Side-chain changes in a minibinder against an FMN-binding protein

The surface this binder covers combines greasy helical side chains, neighbouring strands and a few positively charged residues. It belongs to a pyridoxamine 5'-phosphate oxidase-related FMN-binding protein from Actinomycetota. The binder, 63 residues long, meets it mainly with its first and third helices and its C-terminal tail.

Target sequence: MRDEVRAVLEEPLAQELMAAAIPARLAYTALDGTPRVVPMGYAWTGSALVMATVAKAPKVRALRANPTVALTVDTNEQPPHMLLVRGTTEIEIVDGVPEVFLDGARKLVRPEAWDGFEEGVRALYDRMAVLTVTPTWARLYDFTSRVPDVIAKQAAARGL

Starting binder: MKLTEKQKASNMLEELSEKVDKSTPKEELMKLIEELGKKHGLTPEMIELVKKVFRQYPGGILI

This is the structural model for those sequences.
């Protein structure tokens, strides 16, 4: 991972967004050449965003053919905060349910439902595909204390 | 070939991943889980387990 990409991802706001209960919106190219975007749970390892899914899911076949991805992690509140990432994906098929899947899911599943969820997933998945996204580009937008120049200019013109 | 209950569930989840659009309504998703669960020979208890897991997580990371 390039130093400039690492610097963005190591910013406190980026780390806060990746620790929050917010799925990544993963964009990839389907086998028919058209785009897809899907929500994904993930875990940040310090060097990659790691996801897991059904071993033979259509997105797994698509990512083998074209490993290039983009993703967002953003808040649904005002003011918004957004992390944009582009990267490349490596795929590994593993037996059972990998711990990285559970690490990512734990951010999103209600605490009181967790034991039932973990037990259920372990009973249902014989294998999973682990998707390791290595960032090659990243941008962080903090609209709490920074606004895009066009918005700041418009607000200033209106006395806001 | 003889498949374990977990292998049947994994095969069913694979087919589900091919048929589910991320805009698929929750009611339609539950019907599809029922239909594919029966097709793949899951027990009623296993079908209910799949439904329970999908109710606890709002999509995305399961398929």
């Amino acid at each position: 991972m390039r130093d400039e990409v690492r610097a963005v991802l190591e910013e406190p706001l980026a780390q806060e967004l990746m620790a929050a209960a917010i799925p990544a919106r993963l964009a990839y190219t389907a086998l028919d050449g058209t785009p897809r975007v899907v929500p994904m749970g993930y875990a940040w390892t310090g060097s990659a965003l790691v996801m897991a899914t059904v071993a033979k899911a259509p997105k797994v076949r698509a990512l083998r053919a074209n490993p290039t991805v983009a993703l967002t992690v953003d808040t649904n509140e005002q003011p918004p905060h957004m992390l944009l990432v582009r990267g490349t994906t490596e795929i590994e098929i593993v037996d059972g349910v990998p711990e990285v899947f559970l690490d990512g899911a734990r951010k999103l599943v209600r605490p009181e439902a967790w034991d039932g969820f973990e037990e259920g997933v372990r009973a249902l998945y014989d294998r999973m595909a682990v998707l390791t996204v290595t960032p090659t580009w990243a941008r962080l937008y903090d609209f709490t204390s920074r606004v895009p120049d066009v918005i700041a200019k418009q607000a200033a013109a209106r006395g806001l | 070939m003889k498949l374990t209950e977990k292998q049947k569930a994994s095969n069913m989840l694979e087919e589900l991943s091919e048929k589910v659009d991320k805009s698929t309504p929750k009611e339609e998703l539950m019907k599809l889980i029922e239909e594919l669960g029966k097709k793949h020979g899951l027990t009623p208890e296993m079908i209910e387990l799949v439904k329970k897991v999908f109710r606890q997580y709002p999509g995305g990371i399961l398929i």

All structures and outcomes here are computed predictions, untested by experiment. Each trial alters the baseline, the best design so far, and is compared with it.

Q: Does I63M weaken or strengthen the binder's predicted grip?

A: It weakens it. The binder's last residue, Ile63, rests against target Val54 and hydrogen-bonds through its backbone to target Thr53 and Lys59. Methionine finds no lasting contact, and binder Leu62 loses its bond to target Tyr125. The more flexible side chain may leave the tail unsettled.

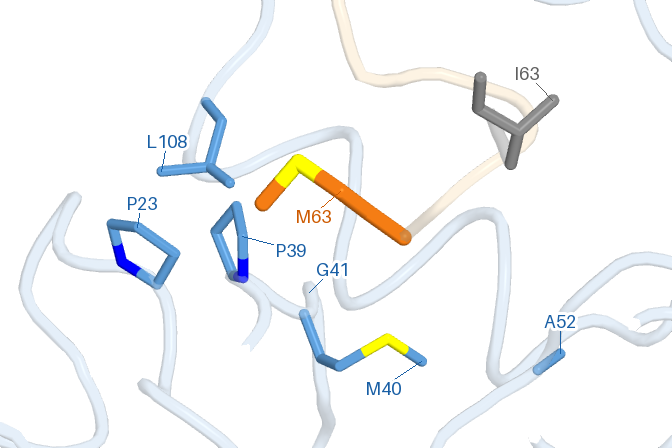
I63M near target Pro39 and Met40, with the old binder laid onto the new pose, the old side chain gray, the new orange and target residues blue. In every panel, a dashed line is a polar contact in that particular model; some don't hold up in repeat predictions, and the text doesn't count them.

Q: With E18F, does the binder become less sticky toward the target?

A: Yes, it is predicted to be less sticky. Glu18, on the binder's first helix, forms a salt bridge with target Arg61. Phenylalanine touches target Pro58 instead, probably a poor trade for the charge pair, and binder Ser10 loses its hydrogen bonds to the target backbone.

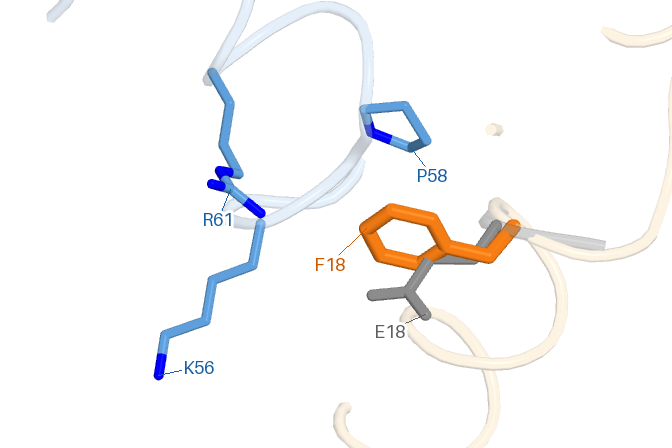
E18F with target Lys56, Pro58 and Arg61.

Q: Does E18D+L49M reduce the binder's predicted affinity?

A: Yes, it reduces it. Binder Asp18 keeps the salt bridge to target Arg61. On the binder's third helix, Leu49 sits against target Gly120 and Leu124, which methionine only grazes. Looser packing could be responsible, but neither change is tested alone.

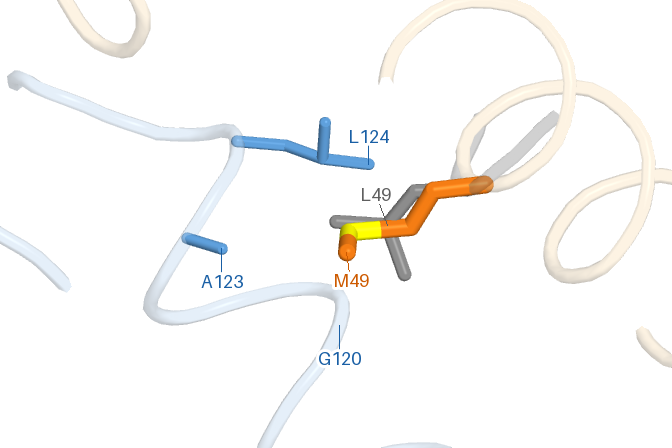
L49M with target Gly120, Ala123 and Leu124.

Q: Does A9L loosen or tighten the modelled grip?

A: It loosens it greatly. Ala9, on the binder's first helix, lies against target Leu124, and with leucine there is no reliable bound arrangement. The likely reason is that the space fits a methyl group and little more.

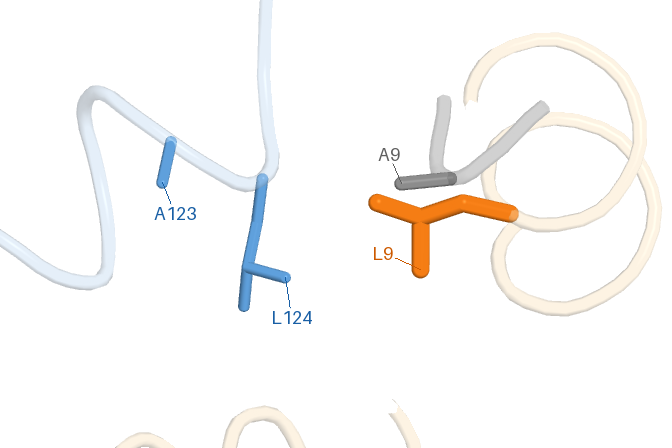
A9L with target Ala123 and Leu124.

Q: Is the I63Y variant less sticky?

A: No, it is predicted to be stickier, and becomes the baseline. Binder Tyr63 keeps the backbone bond to target Lys59 but gives up target Thr53 and Val54, so its own contacts do not explain the gain. Shifts elsewhere may help: binder Glu14 gains a salt bridge to target Arg127, while binder Val53 and Pro58 reach target Val121 and Leu108, respectively.

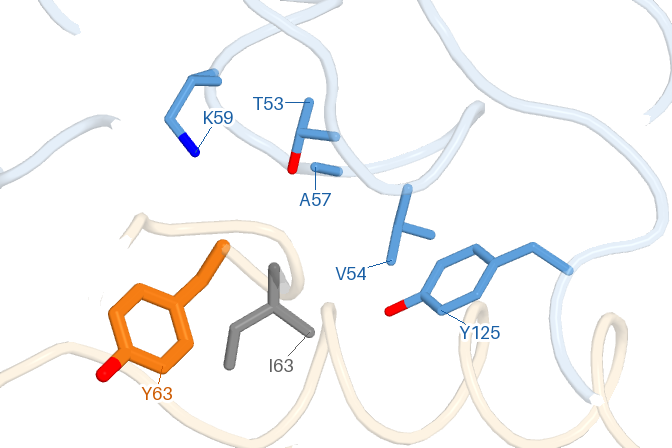
I63Y with target Thr53, Val54 and Lys59.

Q: Does M46Y+F54Y lower the computed affinity?

A: Yes, sharply. Met46 and Phe54, on the binder's third helix, only brush the target from Ala123 to Tyr125. With both replaced by tyrosine, the binder cannot be placed with confidence. Extra bulk or poorly accommodated hydroxyls may be at fault, at either site.

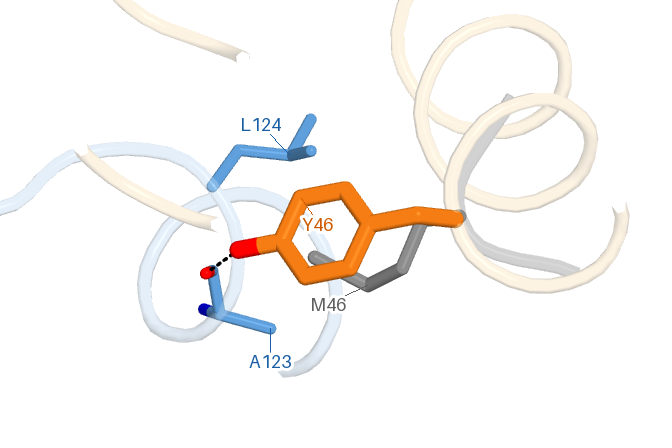
M46Y with target Ala123 and Leu124.

Q: Does K6Y+Q56M weaken or strengthen the predicted grip?

A: It weakens it greatly. Lys6, on the binder's first helix, hydrogen-bonds to the backbone of target Arg122, while binder Gln56 leans on target Ala113 and Phe117. The variant has no dependable bound structure, so its contacts cannot show which change matters.

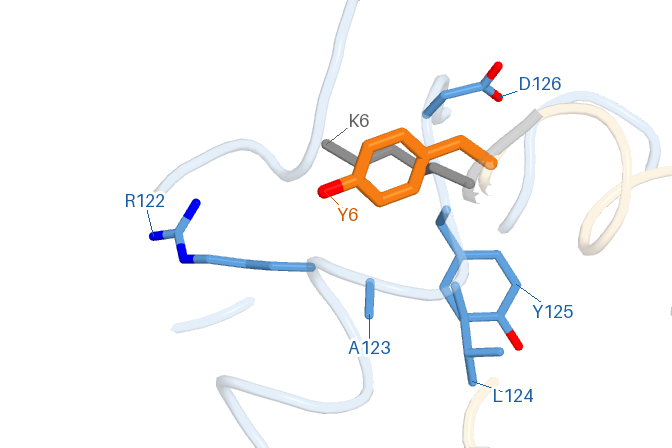
K6Y with target Arg122, Tyr125 and Asp126.

Q: With K22P+V50A, does the binder lose stickiness?

A: No, it is predicted to gain it, and both changes join the baseline. In a binder loop, Lys22 touches target Pro39, whereas proline covers target Val38 too. Binder Ala50 keeps valine's contact with target Leu124. Proline may stiffen the loop against a nonpolar patch, and alanine may let the helix settle closer, but the credit cannot be divided.

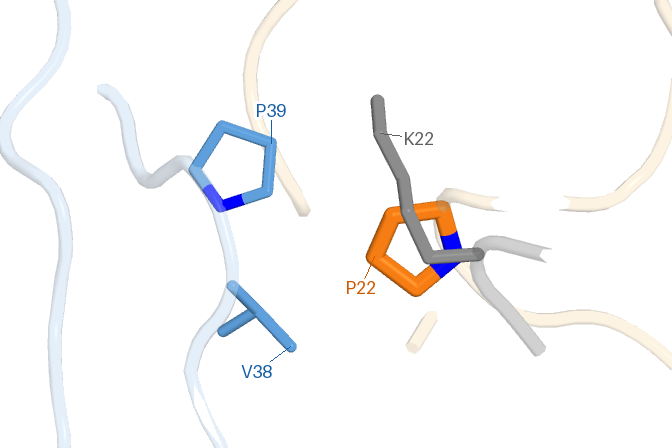
K22P with target Val38 and Pro39.

Q: Does S17A reduce the expected affinity?

A: No, it leaves it about as is. Ser17, on the binder's first helix, touches target Val54, while alanine skims target Ala57 and Pro58. The hydroxyl seems to contribute little here. The baseline keeps serine.

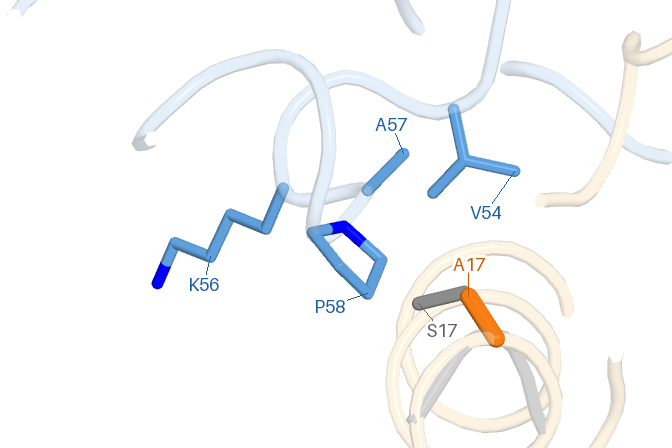
S17A with target Val54, Ala57 and Pro58.

Q: Does K6W loosen or tighten the predicted hold?

A: It loosens it greatly. Binder Lys6 bonds to the backbone of target Arg122 and lies along target Ala123, Tyr125 and Asp126. Tryptophan retains only the last of these contacts. A broad, rigid ring apparently cannot replace a slender chain tipped with a hydrogen-bond donor.

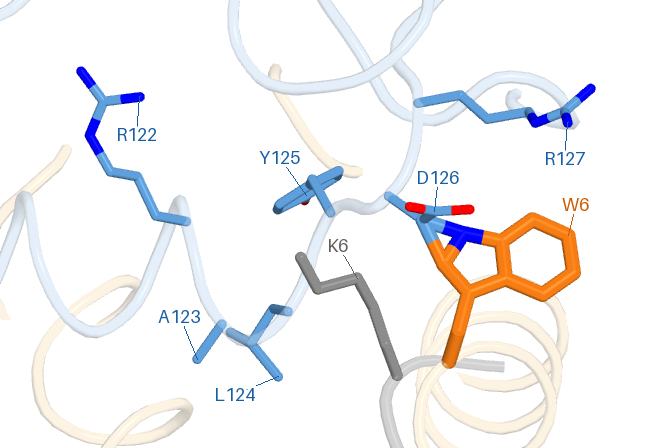
K6W with target Arg122, Ala123, Tyr125 and Asp126.

Q: Does V53M+Y57W make the binder less sticky?

A: Yes, far less sticky in the prediction. Binder Met53 keeps valine's contacts and adds target Tyr125. In the binder's tail, Tyr57 nestles among target Phe101, Ala105, Leu108, Val109 and Phe117, but tryptophan reaches only Leu108. That suggests the larger ring fits poorly, though methionine may share the blame.

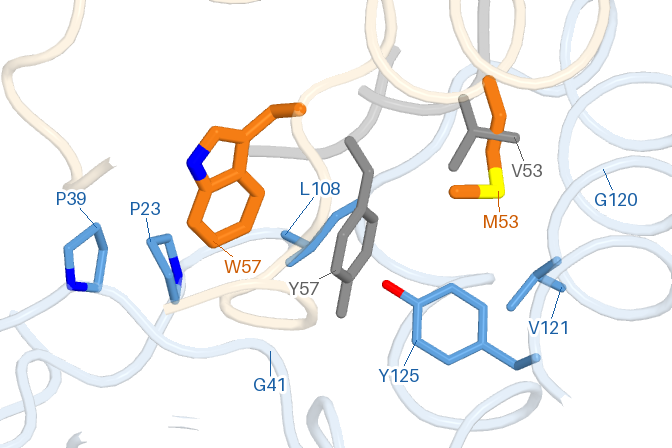
V53M+Y57W with target Leu108, Val121 and Tyr125.

Q: Does Y63V reduce the modelled affinity?

A: No, it stays about the same, and the baseline keeps tyrosine. Valine touches target Val54 in place of Val38 and preserves the backbone bond to target Lys59. A ring is seemingly optional at the binder's tip.

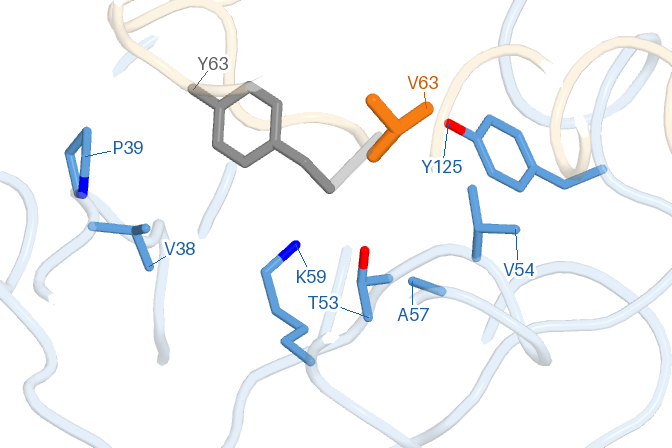
Y63V with target Val38, Val54 and Lys59.

Q: Does F54H weaken or strengthen the predicted grip?

A: It strengthens it, and the change enters the baseline. Binder Phe54 simply rests against target Tyr125. Histidine keeps that contact and adds a hydrogen bond to it, while binder Ser10 gains a backbone bond with target Leu124. A compact polar ring plausibly suits tyrosine, which offers both an aromatic face and hydrogen bonding.

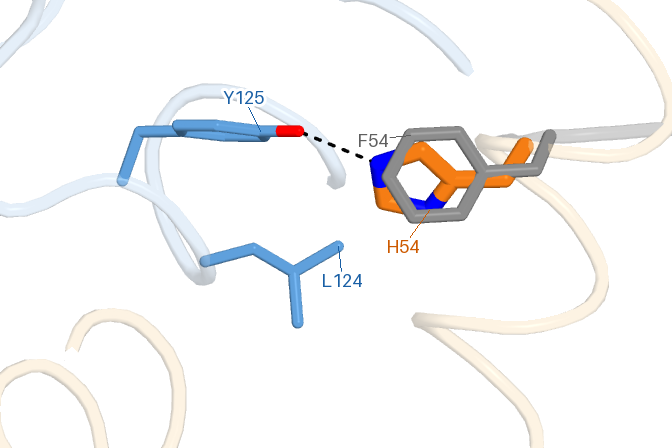
F54H with target Leu124 and Tyr125.

Q: With Y57K, does the binder become less sticky?

A: Yes, it is modelled as less sticky. Binder Tyr57 covers target Phe101, Ala105, Leu108 and Phe117, whereas lysine just grazes Phe117. A charged chain is probably ill suited to this greasy patch. Binder His54 also loses its hydrogen bond to target Tyr125.

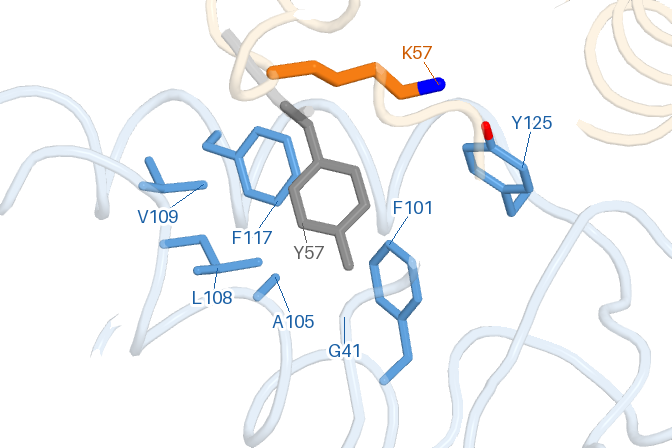
Y57K with target Phe101, Ala105, Leu108 and Phe117.

Q: Does L13V+S17Y lower the predicted affinity?

A: Yes, by a lot. Binder Val13 keeps leucine's contacts with target Leu124 and Tyr125 and adds target Val54. Binder Tyr17 also meets that valine, but lacks the bond serine now makes to the backbone of target Lys56. Binder Ser10 and His54 lose packing against target Tyr125, so the pair may shift how the helices sit.

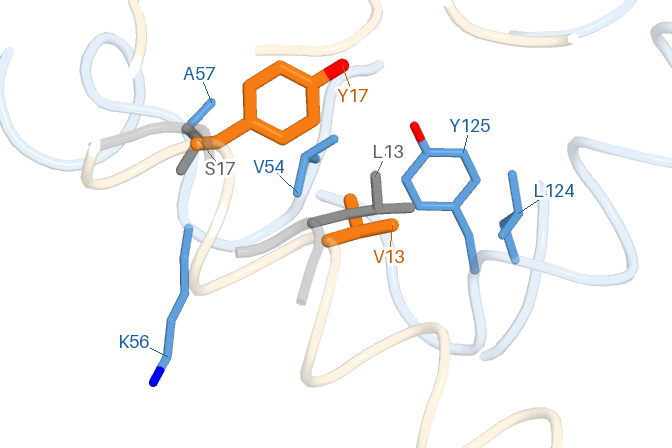
L13V+S17Y with target Val54, Lys56, Leu124 and Tyr125.

Q: Does E14P loosen or tighten the computed grip?

A: It loosens it greatly. Binder Glu14 lies against target Val54 and Lys56 and pairs with target Arg127. Proline keeps only the lysine contact. Besides removing the charge, it probably distorts the first helix, since it lacks the backbone NH that helical hydrogen bonding needs.

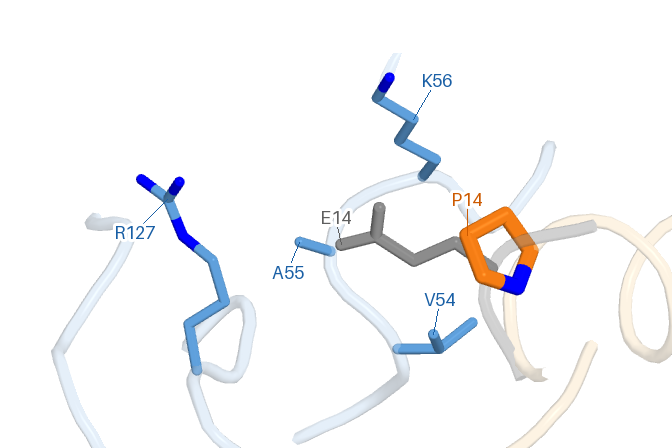
E14P with target Val54, Lys56 and Arg127.

Q: Is the A9L+H54V variant less sticky?

A: Yes, it is predicted to be much less sticky. Binder Leu9 touches target Leu124 as alanine does, but binder Val54 loses histidine's packing and hydrogen bond with target Tyr125. A9L alone is very damaging on the starting binder, so the loss cannot be pinned on valine.

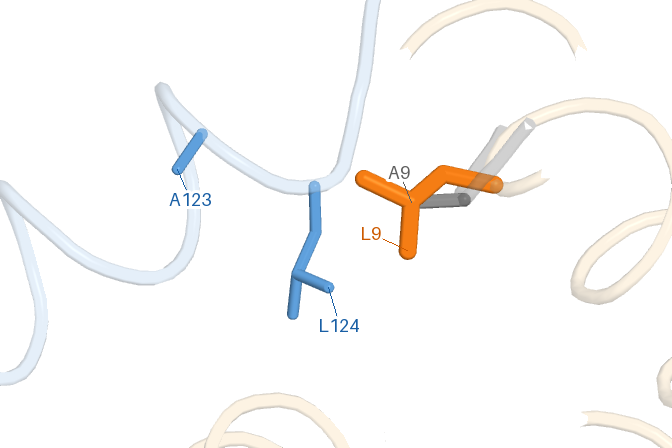
A9L with target Ala123 and Leu124.

Q: Does P58W+Y63Q reduce the expected affinity?

A: Yes, it reduces it. In the binder's tail, Trp58 keeps proline's contact with target Leu108 and adds target Pro23. Binder Gln63 holds the backbone bond to target Lys59 but leaves target Val38 and Pro39. Either lost nonpolar contact or a floppier tail without proline could account for this.

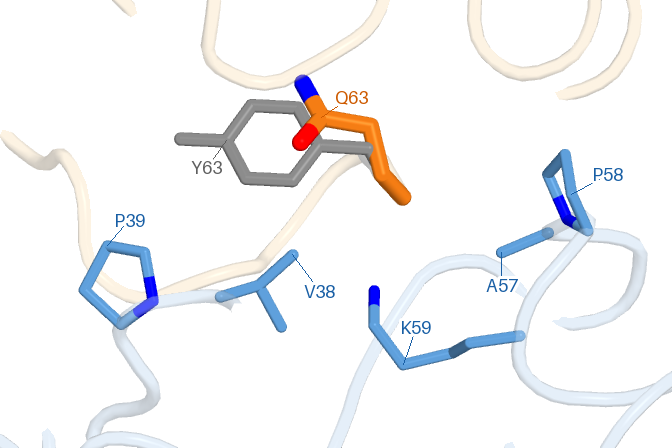
Y63Q with target Val38, Pro39 and Lys59.

Q: Does Y63F weaken or strengthen the predicted grip?

A: Neither, it is essentially unchanged, and tyrosine stays. Both rings rest on target Val38 and Pro39, with the same backbone bond to target Lys59, so the hydroxyl appears dispensable.

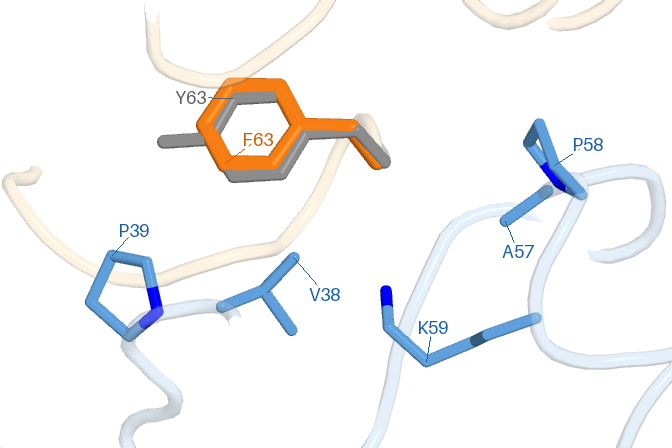
Y63F with target Val38, Pro39 and Lys59.

The best design overall carries K22P+V50A+F54H+I63Y and is predicted to bind far better than the starting binder.

Final binder: MKLTEKQKASNMLEELSEKVDPSTPKEELMKLIEELGKKHGLTPEMIELAKKVHRQYPGGILY

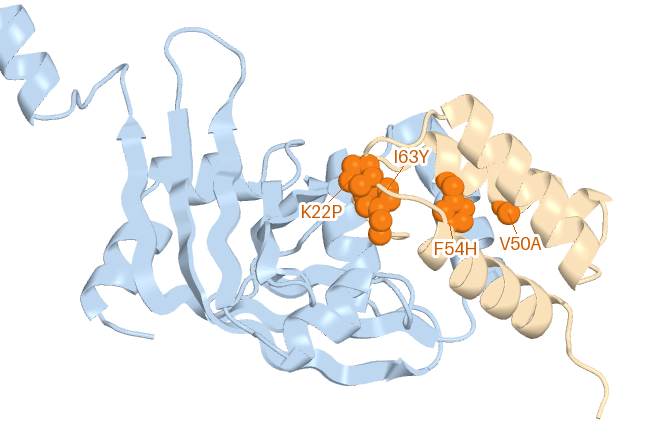
The whole final complex, with the target pale blue, the binder pale orange and side chains that differ from the start as orange spheres.

The predictions favor a binder that fits closely around target Leu124 and Tyr125. On the binder, that means small Ala9 and Ala50, nonpolar Leu13, Leu49 and Val53, a slender Lys6, and hydrogen bonds from Ser10 and His54. Alongside these, binder Glu14 supplies an acidic partner for target Arg127, and binder Pro22 covers target Val38 and Pro39.

In the binder's tail, they favor Tyr57 on the greasy patch around target Phe101 and Phe117, and a backbone able to hydrogen-bond with target Thr53 and Lys59. Binder position 63 allows some choice: tyrosine, phenylalanine and valine fare alike, while isoleucine and methionine do less well. The binder changes to avoid are bulk at position 9, large rings at 6, proline at 14, phenylalanine in place of the acid at 18, and lysine or possibly tryptophan at 57.